# Fitting a nanobody to the helical face of GemA

The regulatory protein GemA from Rhodobacterales posed a problem of mixed chemistry. Its helices exposed methionine, valine and aromatic side chains right beside lysines, arginines and glutamates, so a binder had to cover a greasy surface while accommodating the charges around it.

Target sequence: MSNPKTSPQRRNSDLAMIHIGAKRLFGDVSKAGDGREAYEDWLERHTGKRSAGKLTTGQRIDLIKMMRKDGLIPDRSIGGKGPTANGEERPTSSQWAKIAALGRAMGWAQGLEDERLRSFVKRTAKVSSTKFLSRTQASKVIMGLEVWVAERQATDDGGGNAVS

Starting nanobody: QVQLQESGGGLVQAGGSLRLSCAASERIFSRNNLGWFRQAPGREREFLAQITRRRGRTYYAESVKDRTTISRDNAKNTVYLEMNNLNADDTGIYFCAAHSSGYGRGSGIDFYWGQGTQVTVSS

All structures and effects on binding were computed with a predictive model, not measured. Residues are numbered sequentially along each chain, without an antibody scheme.

In the starting model, the nanobody's framework residues Phe37, Arg45 and Trp113 gathered around GemA's Met143, while its CDR2 and CDR3 loops covered the neighbouring surface. Each candidate was made from the parent sequence, meaning the best design so far.

## CDR2, CDR3 and the charged rim

The first candidate put isoleucine in place of Gly56 in CDR2, and predicted binding was essentially unchanged. Glycine only grazed the target's Val163, and the larger side chain did no more.

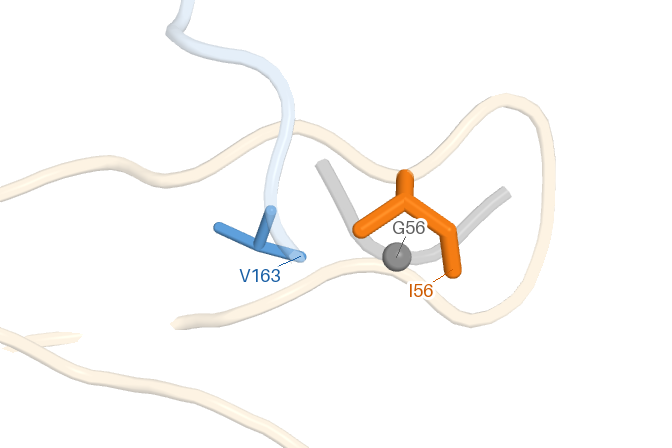
Isoleucine (orange) in place of Gly56 (gray), with the target's Val163 in blue. These views use one predicted model apiece and draw its polar contacts as dashes; the description keeps to bonds found in a majority of the models.

With arginine in place of Tyr59 in CDR2 and tryptophan in place of Asp110 in CDR3, computed binding went down sharply. Tyr59 had rested on GemA's Ala150, Glu151 and Ala154, while Asp110 had formed salt bridges with its Lys126 and Lys140. The model could no longer place the nanobody reliably. Losing either the flat ring or the negative charge could have been responsible.

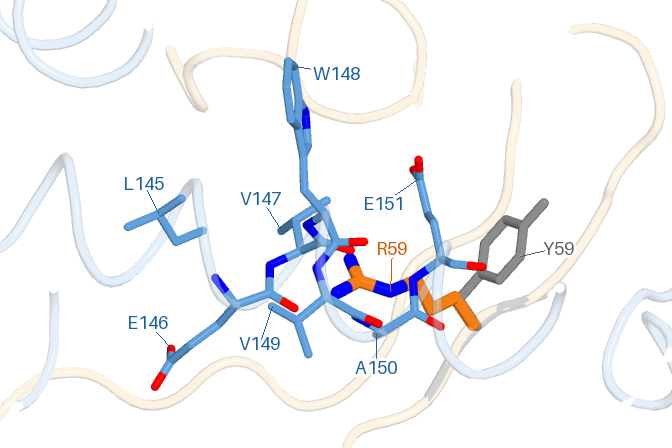
Arginine in place of Tyr59, overlaid on the parent's pose, with target residues Leu145 through Glu151.

Lysine in place of Arg57 in CDR2, together with glycine in place of His99 in CDR3, greatly reduced predicted binding. Arg57 had leaned on the target's Ala162, and His99 had brushed its Val147. The candidate had no dependable binding orientation, which the loss of such modest contacts did not readily explain.

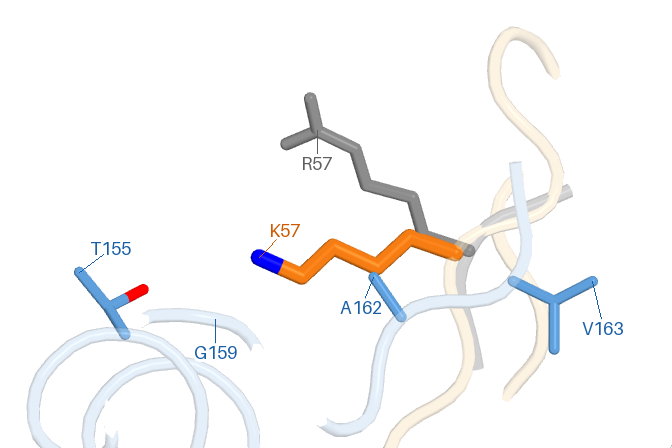
Lysine in place of Arg57, overlaid on the parent's pose, with the target's Thr155, Gly159, Ala162 and Val163.

Histidine in place of Gly102 in CDR3 left computed binding about level. Glycine had skimmed GemA's Trp148 and Glu151, and histidine skimmed only Trp148. Elsewhere, the binder's Glu44 gained packing against the target's Gln95, while the binder's Tyr103 lost contact with the target's Met106 and its hydrogen bond to Arg152.

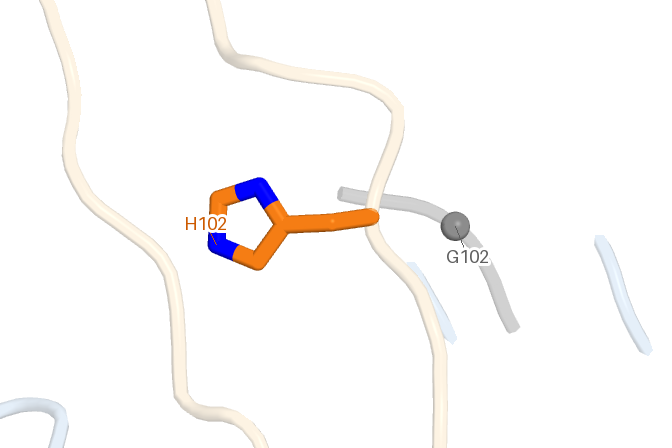
Histidine in place of Gly102, with the parent overlaid on the new pose and no target residue near enough to draw.

The next candidate combined asparagine in place of Tyr59 with tyrosine in place of Phe111, and predicted binding was strongly reduced. Phe111, in CDR3, had covered GemA's Met143, Gly144 and Val147, a nonpolar patch with little to offer a hydroxyl group. No convincing complex emerged, and the cost of that hydroxyl could not be separated from the loss of the Tyr59 ring.

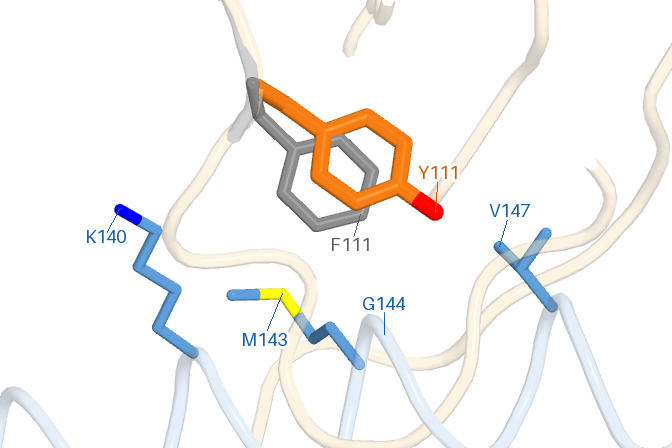
Tyrosine in place of Phe111, overlaid on the parent's pose, with the target's Lys140, Met143, Gly144 and Val147.

Arginine in place of Gln50 in CDR2, paired with serine in place of Gly108 in CDR3, was expected to reduce affinity substantially. Gln50 had hydrogen-bonded to the target's Glu151, and Gly108 had lain lightly against its Phe120, Arg123 and Thr124. Arginine might seem a natural partner for glutamate, but the nanobody's position became uncertain. Arginine may have been too long, or serine may have disturbed the loop.

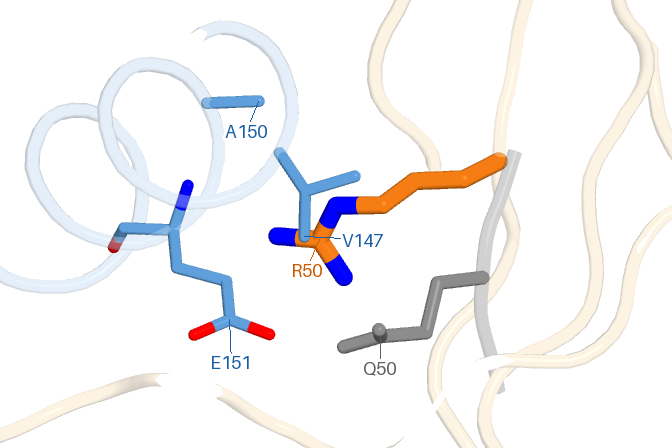
Arginine in place of Gln50, with the target's Val147, Ala150 and Glu151.

## CDR3 beside GemA's Phe120 and Thr124

Aspartate in place of Ser100 and proline in place of Gly108 made little difference to predicted binding. Position 100 had no consistent target contact before or after, while proline settled against GemA's Arg123. The binder's Ile109 gained packing with the target's Trp148 but lost its backbone hydrogen bond to Thr124, so gains and losses may have cancelled.

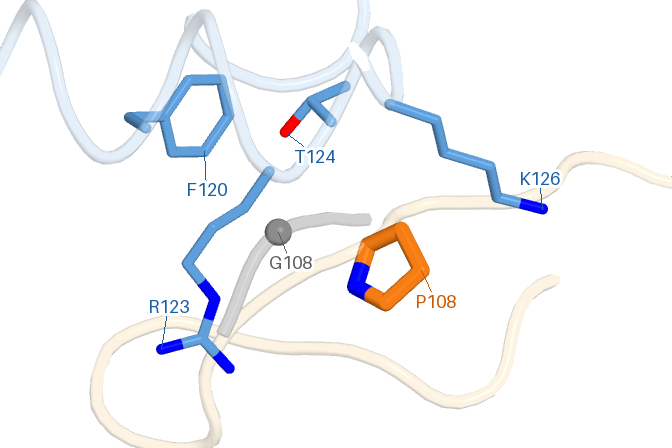
Proline in place of Gly108, with the target's Phe120, Arg123, Thr124 and Lys126.

With asparagine in place of Ile109, computed binding went down. Isoleucine had nestled among GemA's Phe120, Thr124, Gly144 and Val147, and without it the model found no trustworthy arrangement. Asparagine is similar in size but polar, so this single mutation suggested that the pocket favored a hydrocarbon side chain.

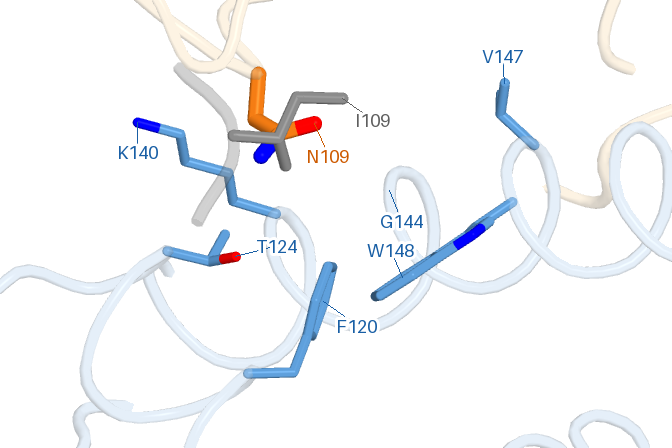
Asparagine in place of Ile109, with the target's Phe120, Thr124, Lys140, Gly144, Val147 and Trp148.

## GemA's tail and the surface around its Trp148

Valine in place of Thr58 in CDR2 left predicted binding about the same. Threonine had packed against Val163 in the target's tail, whereas valine made no lasting contact. That interaction apparently contributed little.

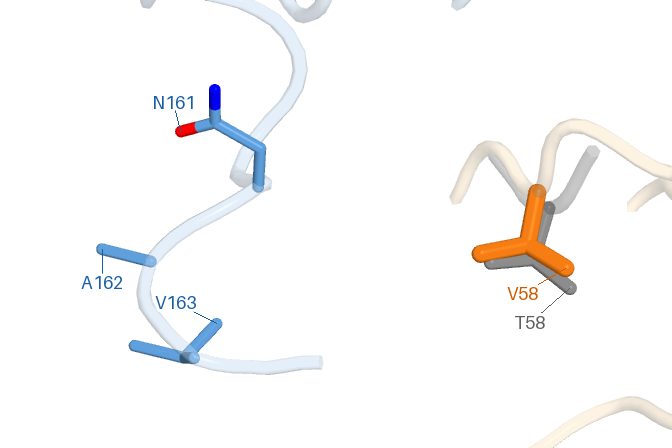
Valine in place of Thr58, with the target's Asn161, Ala162 and Val163.

Valine in place of Tyr103 and glycine in place of Asp110 sent computed binding down steeply. Tyr103 had reached from CDR3 across GemA's Met106, Trp148, Glu151 and Arg152, with hydrogen bonds to the last two. The candidate gave up both that broad ring and the charge facing the target's lysines, and it could not be positioned with confidence. Either loss might have sufficed.

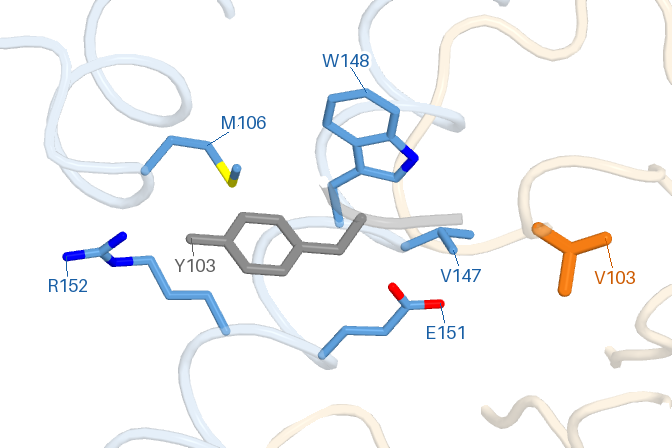
Valine in place of Tyr103, overlaid on the parent's pose, with the target's Met106, Val147, Trp148, Glu151 and Arg152.

For serine in place of Gly106 in CDR3, predicted binding was practically unchanged. Glycine had made glancing contact with the target's Arg123 and Trp148. Serine kept only the touch on Trp148, while the binder's Ser107 took up packing against Arg123. The starting nanobody remained the parent sequence.

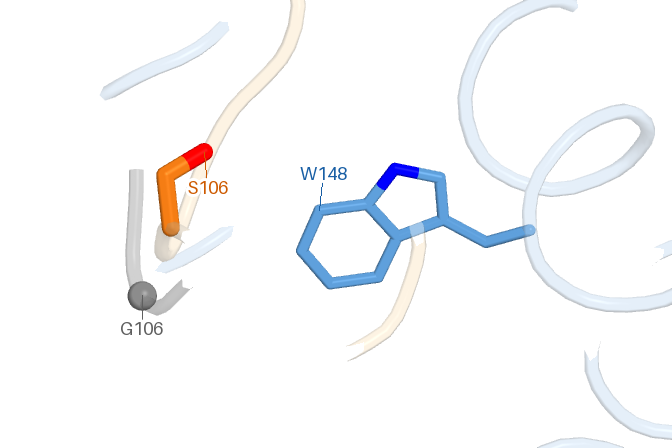
Serine in place of Gly106, with the target's Trp148.

Tryptophan in place of His99, along with aspartate in place of Gly104, was expected to enhance affinity. Where histidine had scarcely reached GemA's Val147, the larger indole ring packed against it. Gly104 had brushed the target's Trp148, and aspartate found no steady partner.

Elsewhere, the binder's Gln50 gained a hydrogen bond to the target's Val147 backbone and packing with its Glu151, and the binder's Glu44 packed against GemA's Gln95. Tyr103 on the binder let go of the target's Met106 and lost its hydrogen bond to Arg152. Better coverage of Val147 was a plausible reason for the gain, although neither mutation was tested alone. Both were carried forward in the new parent sequence.

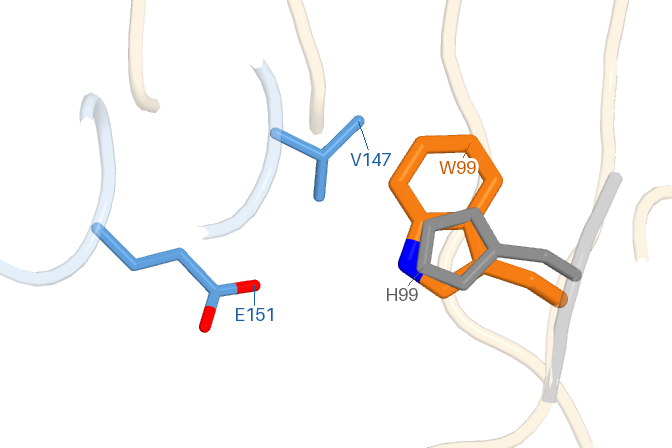
Tryptophan in place of His99, with the target's Val147 and Glu151.

## CDR3 from GemA's Val147 to its Arg123

Histidine in place of Trp99, combined with proline in place of Gly108, greatly reduced predicted binding relative to the new parent sequence. The reversion removed the indole from GemA's Val147, and proline stiffened the loop where glycine had grazed the target's Phe120, Arg123 and Thr124. The resulting complex was poorly defined. His99 and Pro108 had been tolerated together earlier, so their effect probably depended on the rest of the loop.

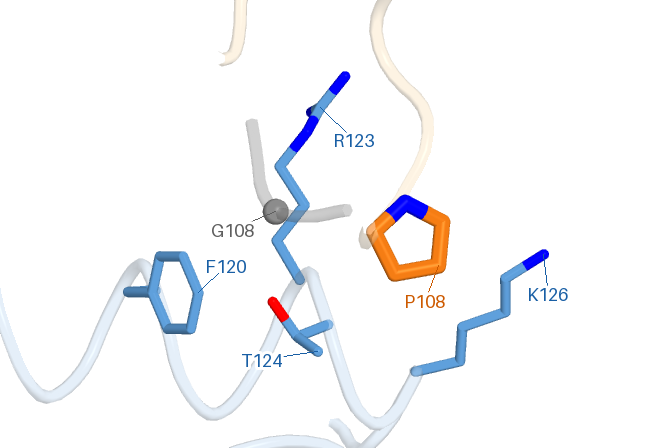
Proline in place of Gly108, with the target's Phe120, Arg123, Thr124 and Lys126.

Methionine in place of Phe111 was expected to reduce affinity. In this parent sequence the ring spanned GemA's Lys140, Met143, Gly144 and Val147, but methionine retained only Met143. The binder's Ile109 also lost the target's Val147, and its Asp110 lost the salt bridge to Lys140. A like-charge encounter between the binder's Arg105 and the target's Arg152 disappeared, evidently without compensating. The flat ring seemed to support its neighbours in a way that a flexible hydrophobic chain could not.

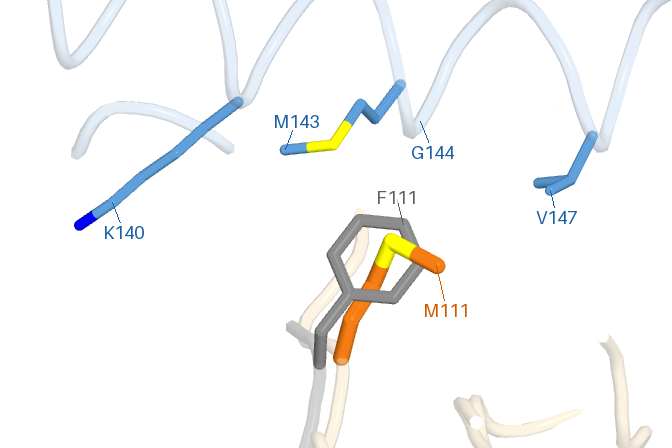
Methionine in place of Phe111, with the target's Lys140, Met143, Gly144 and Val147.

With proline in place of Gly106 and tyrosine in place of Phe111, computed binding fell a long way. Gly106 had by now formed a backbone hydrogen bond to GemA's Ser119, which proline could have disrupted, and tyrosine again brought a hydroxyl to a largely nonpolar patch. No reliable placement was found. Both candidates containing Tyr111 fared badly, but each carried a second mutation.

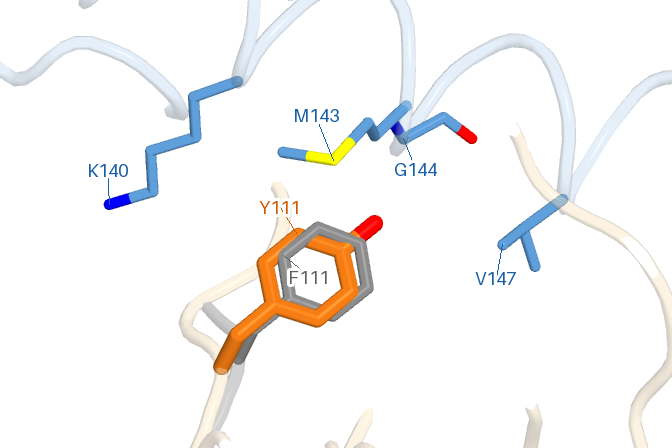
Tyrosine in place of Phe111, with the target's Lys140, Met143, Gly144 and Val147.

Phenylalanine in place of Ser107 greatly improved predicted binding. Serine had only brushed GemA's Arg123, whereas Phe107 and its neighbour Gly106 both made backbone hydrogen bonds to it. The binder's Tyr103 gained a hydrogen bond to the target's Glu151, and the binder's Asp104 came to rest on GemA's Trp148.

Meanwhile, the binder's Arg105 left Trp148 and the like charge of the target's Arg152, and the binder's Gln50 stopped packing against Glu151. The new ring showed no packing of its own on GemA, so it may have acted by reshaping the loop. The mutation was kept.

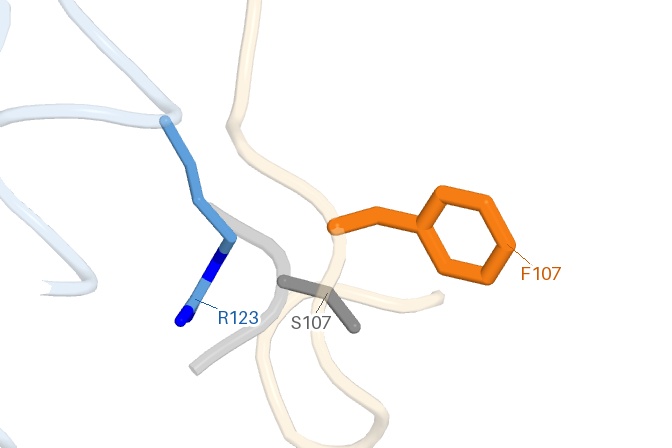
Phenylalanine in place of Ser107, with the target's Arg123.

## The whole interface

The best design carried tryptophan in place of His99, aspartate in place of Gly104 and phenylalanine in place of Ser107. Its predicted binding was much improved over the start, though the modelled interface was only moderately confident.

Final sequence: QVQLQESGGGLVQAGGSLRLSCAASERIFSRNNLGWFRQAPGREREFLAQITRRRGRTYYAESVKDRTTISRDNAKNTVYLEMNNLNADDTGIYFCAAWSSGYDRGFGIDFYWGQGTQVTVSS

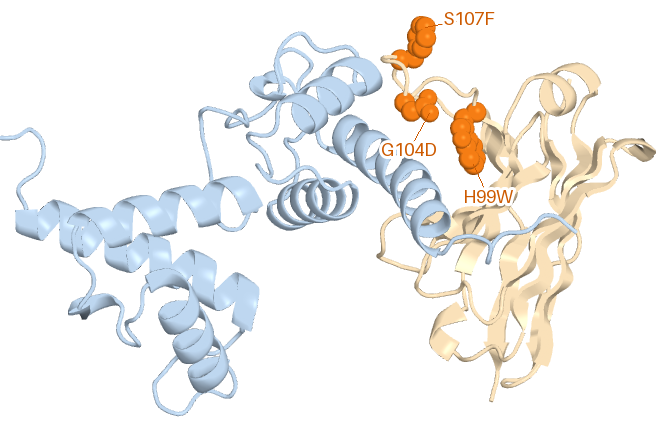
The final complex, with GemA in pale blue, the nanobody in pale orange and the side chains that differ from the start as orange spheres.

The predictions favored a hydrophobic centre over GemA's Met143, Gly144 and Val147. The clearest cases were the binder's branched Ile109 and aromatic Phe111, joined by Trp99, which arrived together with Asp104. Around that centre, they favored keeping aromatic rings at binder positions 59 and 103, glutamine at 50, and an acid at 110 facing the target's lysines, although this evidence came from paired mutations. At 107 they favored phenylalanine, with the loop backbone engaging GemA's Arg123.

The changes to avoid, by these predictions, were a polar side chain at binder position 109, a flexible one at 111 and, less certainly, a hydroxyl on that ring. The mutations tried at the lightly engaged positions 56, 58 and 102 offered no computed benefit.